The binder covers a patch of FAD synthase from Chlamydiota where a loop rich in hydrophobic side chains lies beside several strand residues, with lysines and aspartates among them. It is an 83-residue minibinder that meets this surface mainly through its second and third helices.

Target sequence: MKILNFASDFKKVIFPCNITIGVFDGLHLGHRLILKKLKEKKGLSIVITFENHPLDILNPEIKIKTIYNLDEKLELLKSFDIDMVVLIKFSKKFASLSYLDFLKELKNRFAFKYLVVGDDVKIGKNQEGNKDKIKSLENVLDFKTEFIEKVKYENKVISSNWIRELIDEKNYSLVSKLLNKKVKKWQKINQLISLAE

Starting binder: MSRFERLVKEIARVIAEIHKDEGDIFEIVANKAKDANYSLREFRKYMELFIAYFVENYDVTPEQERELYRLLRELIQAYKDSQ

In silico complex, binder last:
């Protein structure tokens, strides 16, 4: 797996590829379905993600507590046999980019055929780039989108926010289930619950 | 290390002398095409496109261009022999 910076001045990846875009905090069962669908496509699997959390820039008073740090997220992505990760440093300047200009830049840098994202996707300035907006650009920018349905556990949508709440409640057993039981970090924390910090 | 793996690394090294990230991209692309079992025609197409695009868009010396195309021919032959 290779890690590139979005700020790098490489010209274009012209080899067949497919992309996904997201924060991927926790790489929970919902994220894993997106990655599975991405990898089913012929060509390079490319994950476009952030090295910092967007809320740290957009609303720093929240002081978001990420489920995994950057190194842990990258090791998990490597374990899924992702070919390439492209890291964006989220900034106020990046947040001002329209969804159209962002997708144009991606198309200029990557010869992707498929964009694979959640059906609740929101990209670009003011989160204007939703499912319908992205779909309207498919012909103009020459790509296809696969929208992935949300994954539920006992009729509740799996989300990073819910998992952060469960961590705050010290419900590490459910955290392990929603992140996949193969992830050892939260199993170890569950064993160390008596050391509460 | 296989002849294919050595040639991929040699080409990536020459590319990286000019642009490090393009060297990394070449290595991924070449290994992906092999691991996904691309036909010889598809493999040749994408390796030739990569080198031609790189030579056209970067400051590649005549010596580096000649070395890249020599190594490219050897890489395509190594891929053919592994099929």
């Amino acid at each position: 797996m290779k890690i590139l910076n979005f700020a790098s001045d490489f010209k274009k990846v012209i080899f067949p590829c497919n992309i996904t875009i997201g924060v991927f905090d926790g790489l929970h069962l919902g994220h894993r379905l997106i990655l599975k669908k991405l990898k089913e496509k012929k060509g390079l699997s490319i994950v476009i993600t952030f090295e910092n959390h967007p809320l740290d820039i957009l609303n720093p008073e929240i002081k978001i507590k990420t489920i995994y740090n950057l190194d842990e997220k990258l090791e998990l992505l490597k374990s899924f046999d992702i070919d390439m990760v492209v890291l964006i440093k989220f900034s106020k300047k990046f947040a001002s980019l329209s969804y159209l200009d962002f997708l144009k830049e991606l198309k200029n840098r990557f010869a992707f055929k498929y964009l694979v994202v959640g059906d609740d996707v929101k990209i670009g300035k003011n989160q204007e780039g939703n499912k319908d907006k992205i779909k309207s650009l498919e012909n103009v920018l020459d790509f296809k989108t696969e929208f992935i349905e949300k994954v539920k556990y006992e009729n509740k949508v799996i989300s990073s926010n819910w998992i952060r709440e469960l961590i705050d409640e010290k419900n590490y057993s459910l955290v392990s289930k929603l992140l996949n039981k193969k992830v050892k970090k939260w199993q170890k924390i569950n064993q160390l619950i008596s050391l509460a910090e | 290390m296989s002849r294919f793996e050595r040639l991929v690394k040699e080409i990536a090294r020459v590319i990286a002398e000019i642009h490090k990230d393009e060297g990394d991209i070449f290595e991924i692309v070449a290994n992906k095409a092999k691991d996904a079992n691309y036909s010889l025609r598809e493999f040749r197409k994408y390796m030739e496109l990569f080198i031609a695009y790189f030579v056209e868009n970067y400051d590649v010396t005549p010596e580096q261009e000649r070395e890249l195309y020599r190594l490219l021919r050897e890489l395509i032959q190594a891929y053919k022999d592994s099929q």

The structures and binding outcomes described here are computed predictions, not experimental measurements. Each trial mutates the incumbent, the best design so far, and is compared with it.

## Trial 1: R44K

R44K comes out about level with the starting design, which remains the incumbent. Neither arginine nor lysine at this helix 3 position keeps a steady hold on the target, which probably explains why exchanging the two positive charges matters little.

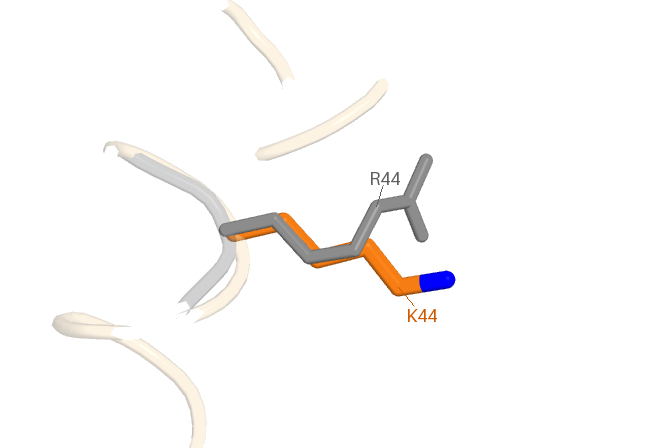
R44K, with the old side chain gray and the new one orange; target residues, blue in close-ups, are too distant to appear here. Throughout, dashed lines are the polar contacts of just the one model drawn; the discussion ignores those that don't recur across predictions.

## Trial 2: Y46F

Y46F comes out behind in the prediction. With or without its hydroxyl, this helix 3 ring rests against target F15 and P16, so its own contacts do not explain the setback. Elsewhere, binder E27 and E42 lose their salt bridges to target K2 and K42, which may contribute.

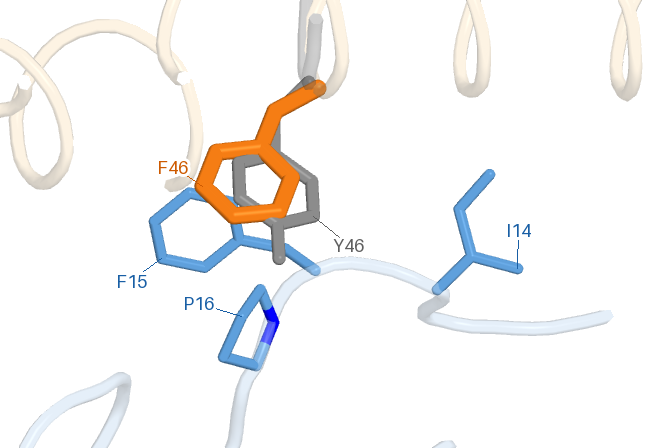
Y46F beside target I14, F15 and P16.

## Trial 3: I28R

The prediction puts I28R far behind. The helix 2 isoleucine sits against target K2, L44 and D83, whereas the arginine variant cannot be placed reliably on the target. A long, positive side chain plausibly fits poorly beside a leucine and a lysine.

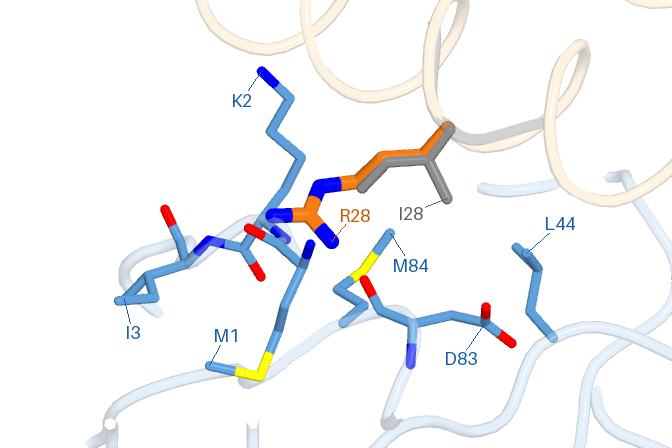
I28R laid onto the earlier design's pose, near target K2, L44, D83 and M84.

## Trial 4: I28V

I28V roughly ties with the incumbent and is not kept. Valine is one carbon smaller but still touches target K2, L44 and D83, suggesting that either branched hydrophobic residue can fill this spot.

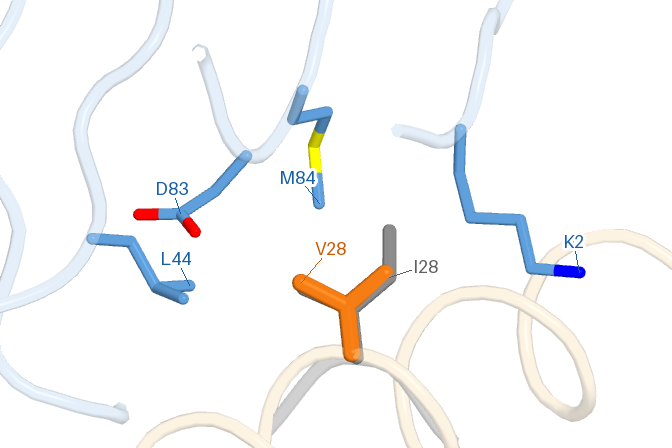
I28V among target K2, L44, D83 and M84.

## Trial 5: I28W

With I28W, the design falls far behind in the prediction. Tryptophan reaches target M1 and M84 but leaves L44, while binder E27 loses its salt bridge and binder K32 parts from target F15. The large ring probably fits badly where a compact side chain serves well.

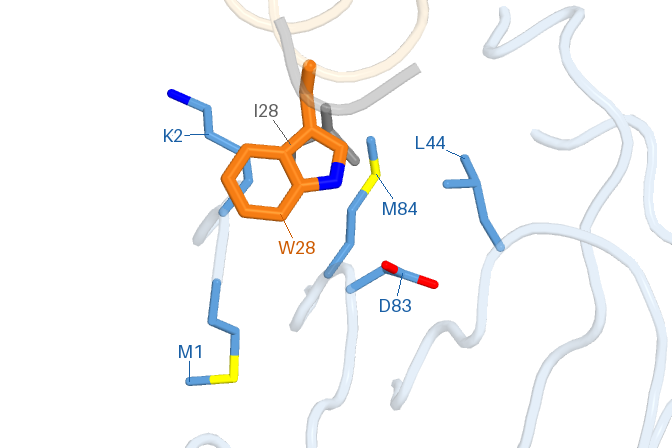
I28W with target M1, K2, L44, D83 and M84.

## Trial 6: K32W

K32W comes out far behind. The helix 2 lysine does two jobs, lying against target F15 and L44 while pairing its charge with target D83. Tryptophan cannot form that salt bridge and may be too bulky, though the variant's placement is too uncertain to show new contacts.

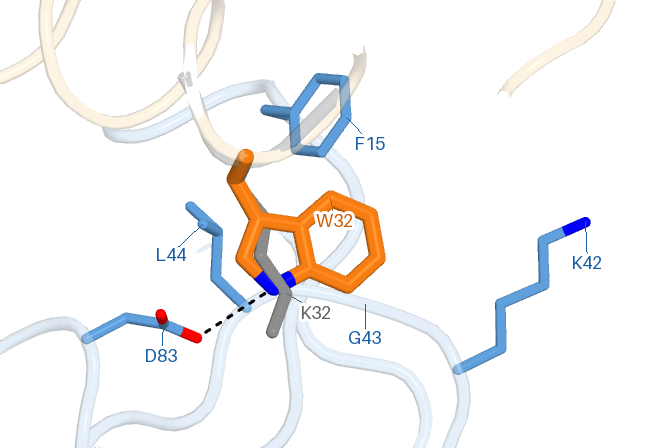
K32W near target F15, L44 and D83.

## Trial 7: D24R

D24R leaves the design behind the incumbent in the prediction. Aspartate on helix 2 forms a salt bridge with target K2; arginine instead touches target L4 and hydrogen-bonds to the backbone of target I3. These contacts apparently do not repay reversing the charge beside a lysine.

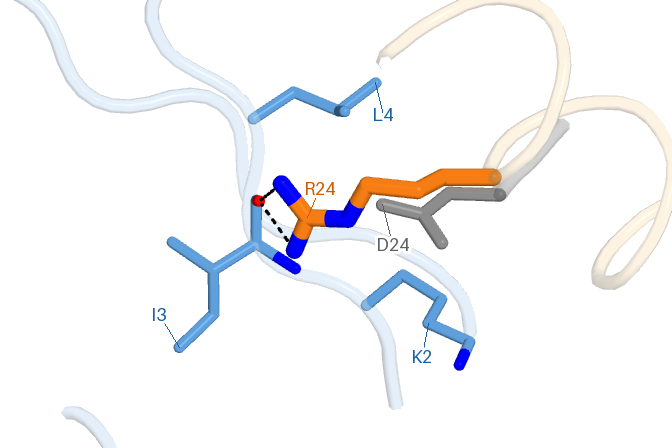
D24R alongside target K2, I3 and L4.

## Trial 8: E22M

E22M comes out ahead in the prediction and is carried forward. On helix 2, methionine keeps glutamate's contact with target F10 but gives up a hydrogen bond to the backbone of target K11. A nonpolar side chain may suit the aromatic neighbor better.

Shifts elsewhere could also matter: binder F50 now meets target I14, and binder D21 gains a salt bridge to target K2 as E27 loses one. Less favorably, binder K20 brings a like charge near that lysine.

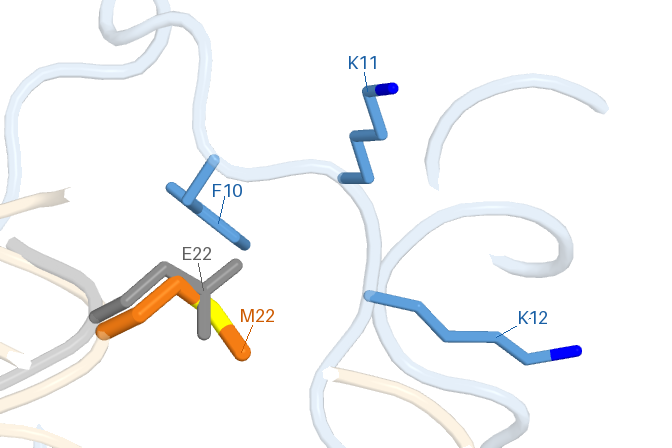
E22M next to target F10, K11 and K12.

## Trial 9: K32M

Against the new incumbent, K32M comes out behind. Methionine preserves the packing against target F15 and L44 and adds G43, but the salt bridge to target D83 disappears. Binder I25 and F50 also lose contacts. Hydrophobic reach alone seems unable to replace lysine's charge.

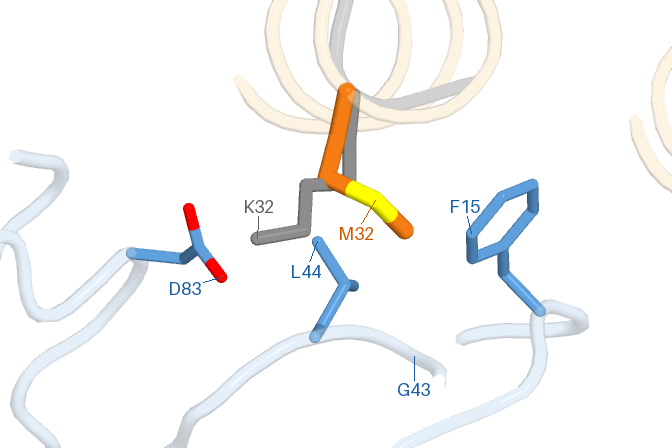
K32M with target F15, G43, L44 and D83.

## Trial 10: V29A

The prediction places V29A ahead, and it joins E22M in the incumbent. Alanine on helix 2 still touches target F15, which gains binder M47 as a neighbor and loses binder K32. The smaller side chain may let the ring settle better against the two helices. Binder M22 no longer touches target F10, so that contact appears dispensable.

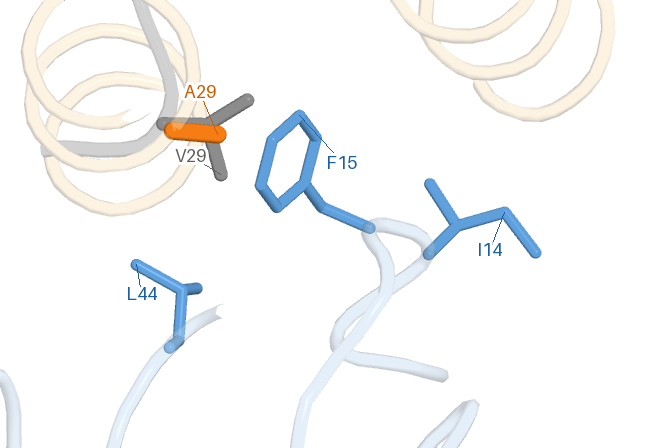
V29A beside target I14, F15 and L44.

## Trial 11: D21H

D21H makes no clear difference to the prediction, so aspartate stays. Histidine at this helix 2 position keeps the contact with target L4 but loses the salt bridge to target K2 and the hydrogen bond to S8. Neither polar link seems essential, perhaps because binder D24 also pairs with that lysine.

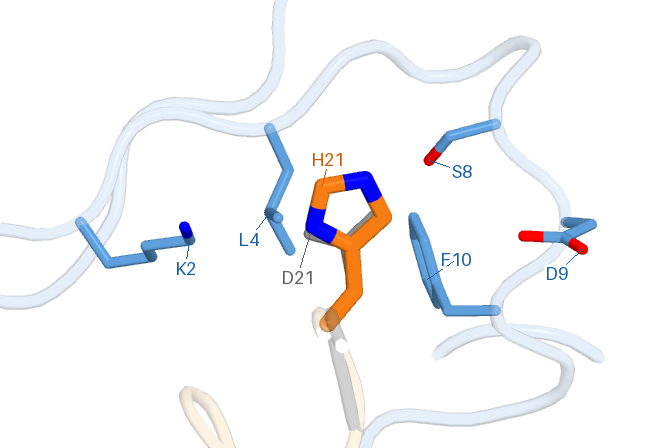
D21H near target K2, L4 and S8.

## Trial 12: I28V

Tried on the current incumbent, I28V again comes out level and is set aside. Isoleucine now touches target K2 and M84, whereas valine touches L44 and D83. Binder E27 also replaces D21 in a salt bridge to target K2. The two arrangements appear similarly acceptable.

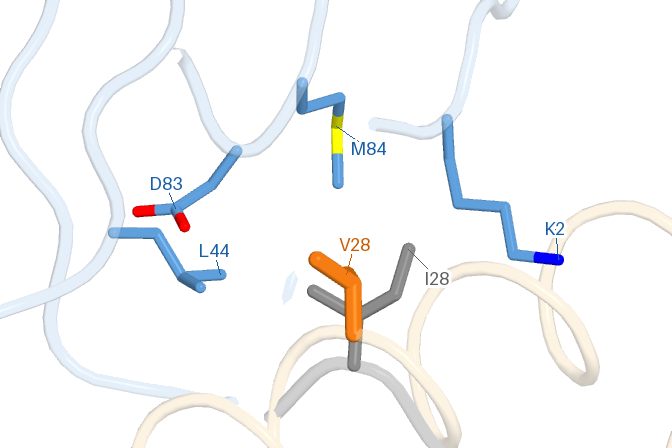
I28V surrounded by target K2, L44, D83 and M84.

## Trial 13: Y53F

Y53F runs about even with the incumbent, which is retained. The helix 3 ring stays against target K12 and I14 and adds K11, suggesting that the hydroxyl contributes little here.

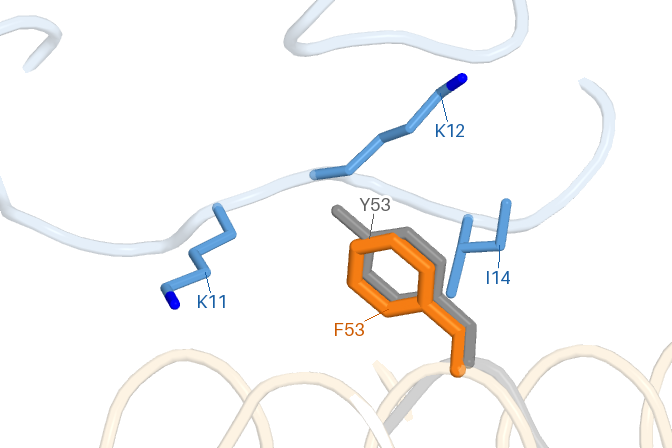
Y53F alongside target K11, K12 and I14.

## Trial 14: K32G

K32G falls behind in the prediction. Lysine's packing against target G43, L44 and D83 vanishes along with its salt bridge, and glycine makes no lasting contact in return. That loss is the likely cause, although glycine can also destabilize a helix.

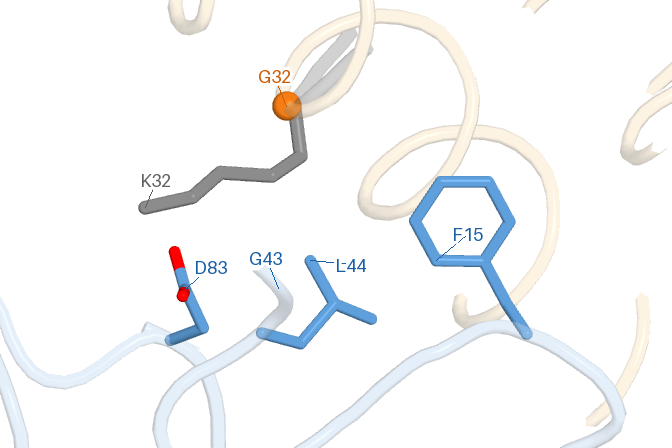
K32G near target F15, G43, L44 and D83.

## Trial 15: D21F

With D21F, the design comes out behind. Phenylalanine touches only target S8, losing aspartate's hydrogen bond to it, the salt bridge to target K2 and the packing against L4. Histidine loses the same polar links without a clear penalty, so the missing L4 contact or the larger, nonpolar ring is the likelier cause.

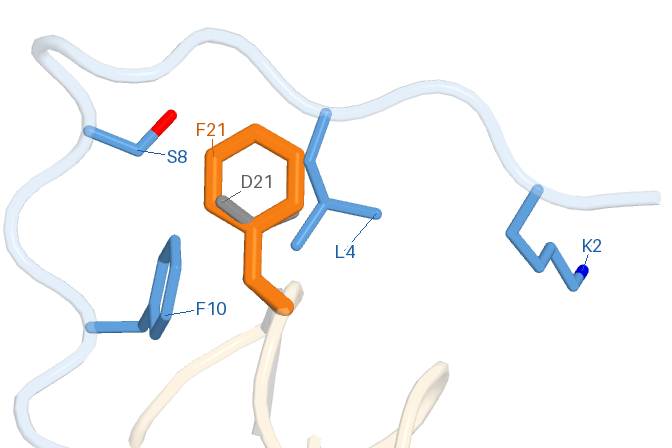
D21F with target K2, L4, S8 and F10.

## Trial 16: I25V

I25V comes out neither ahead nor behind, and isoleucine stays. The shorter helix 2 side chain keeps target V13 and M84 but no longer reaches L4 or F10. The contacts do not explain why this costs so little.

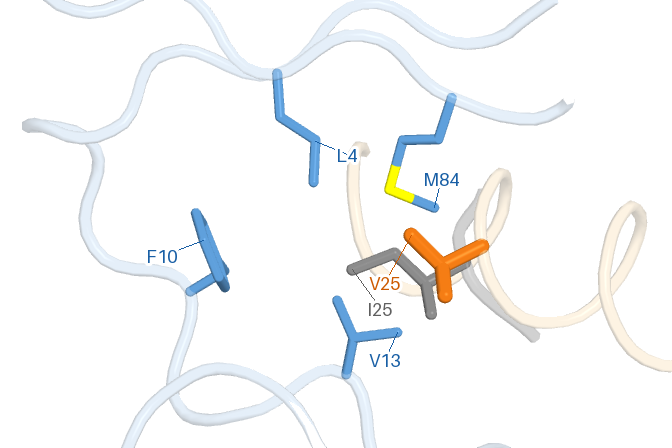
I25V among target L4, F10, V13 and M84.

## The resulting design

The best design overall carries E22M and V29A, and comes out far ahead of the start in the prediction, with a confidently modelled interface.

Final binder: MSRFERLVKEIARVIAEIHKDMGDIFEIAANKAKDANYSLREFRKYMELFIAYFVENYDVTPEQERELYRLLRELIQAYKDSQ

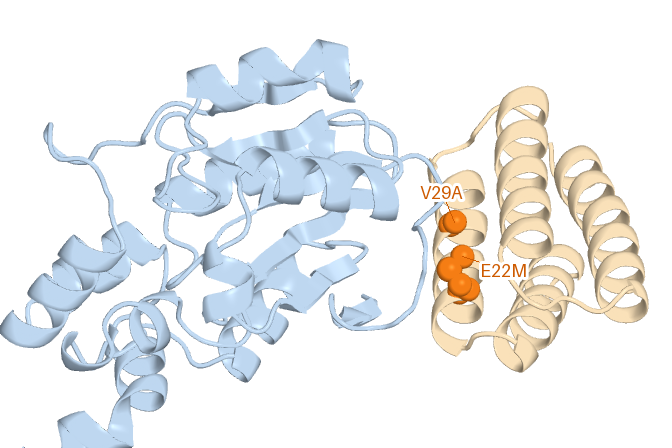
The whole final complex, with the target pale blue, the binder pale orange, and the E22M and V29A side chains as orange spheres.

## What this target wants

The predictions favor hydrophobic packing supported by complementary charges. Binder A29, A33, Y38, Y46 and M47 gather around target F15, while binder L49, F50 and Y53 cover target I14. Binder I25 and I28 lie against the strands. Several of these positions are never mutated, so their importance is inferred from contacts alone.

On helix 2, the favored choices are aspartate at 24 to pair with target K2, and lysine at 32 to combine packing with a salt bridge to target D83. Methionine is preferred to glutamate at 22, and alanine to valine at 29. Positions 25 and 28 each accept isoleucine or valine, and 21 accepts aspartate or histidine. On helix 3, tyrosine is favored at 46, whereas 53 also tolerates phenylalanine.

For predicted binding, the binder changes to avoid are bulky side chains at 28 and tryptophan at 32 above all, followed by methionine or glycine at 32, charge reversal at 24, and phenylalanine at 21 or 46.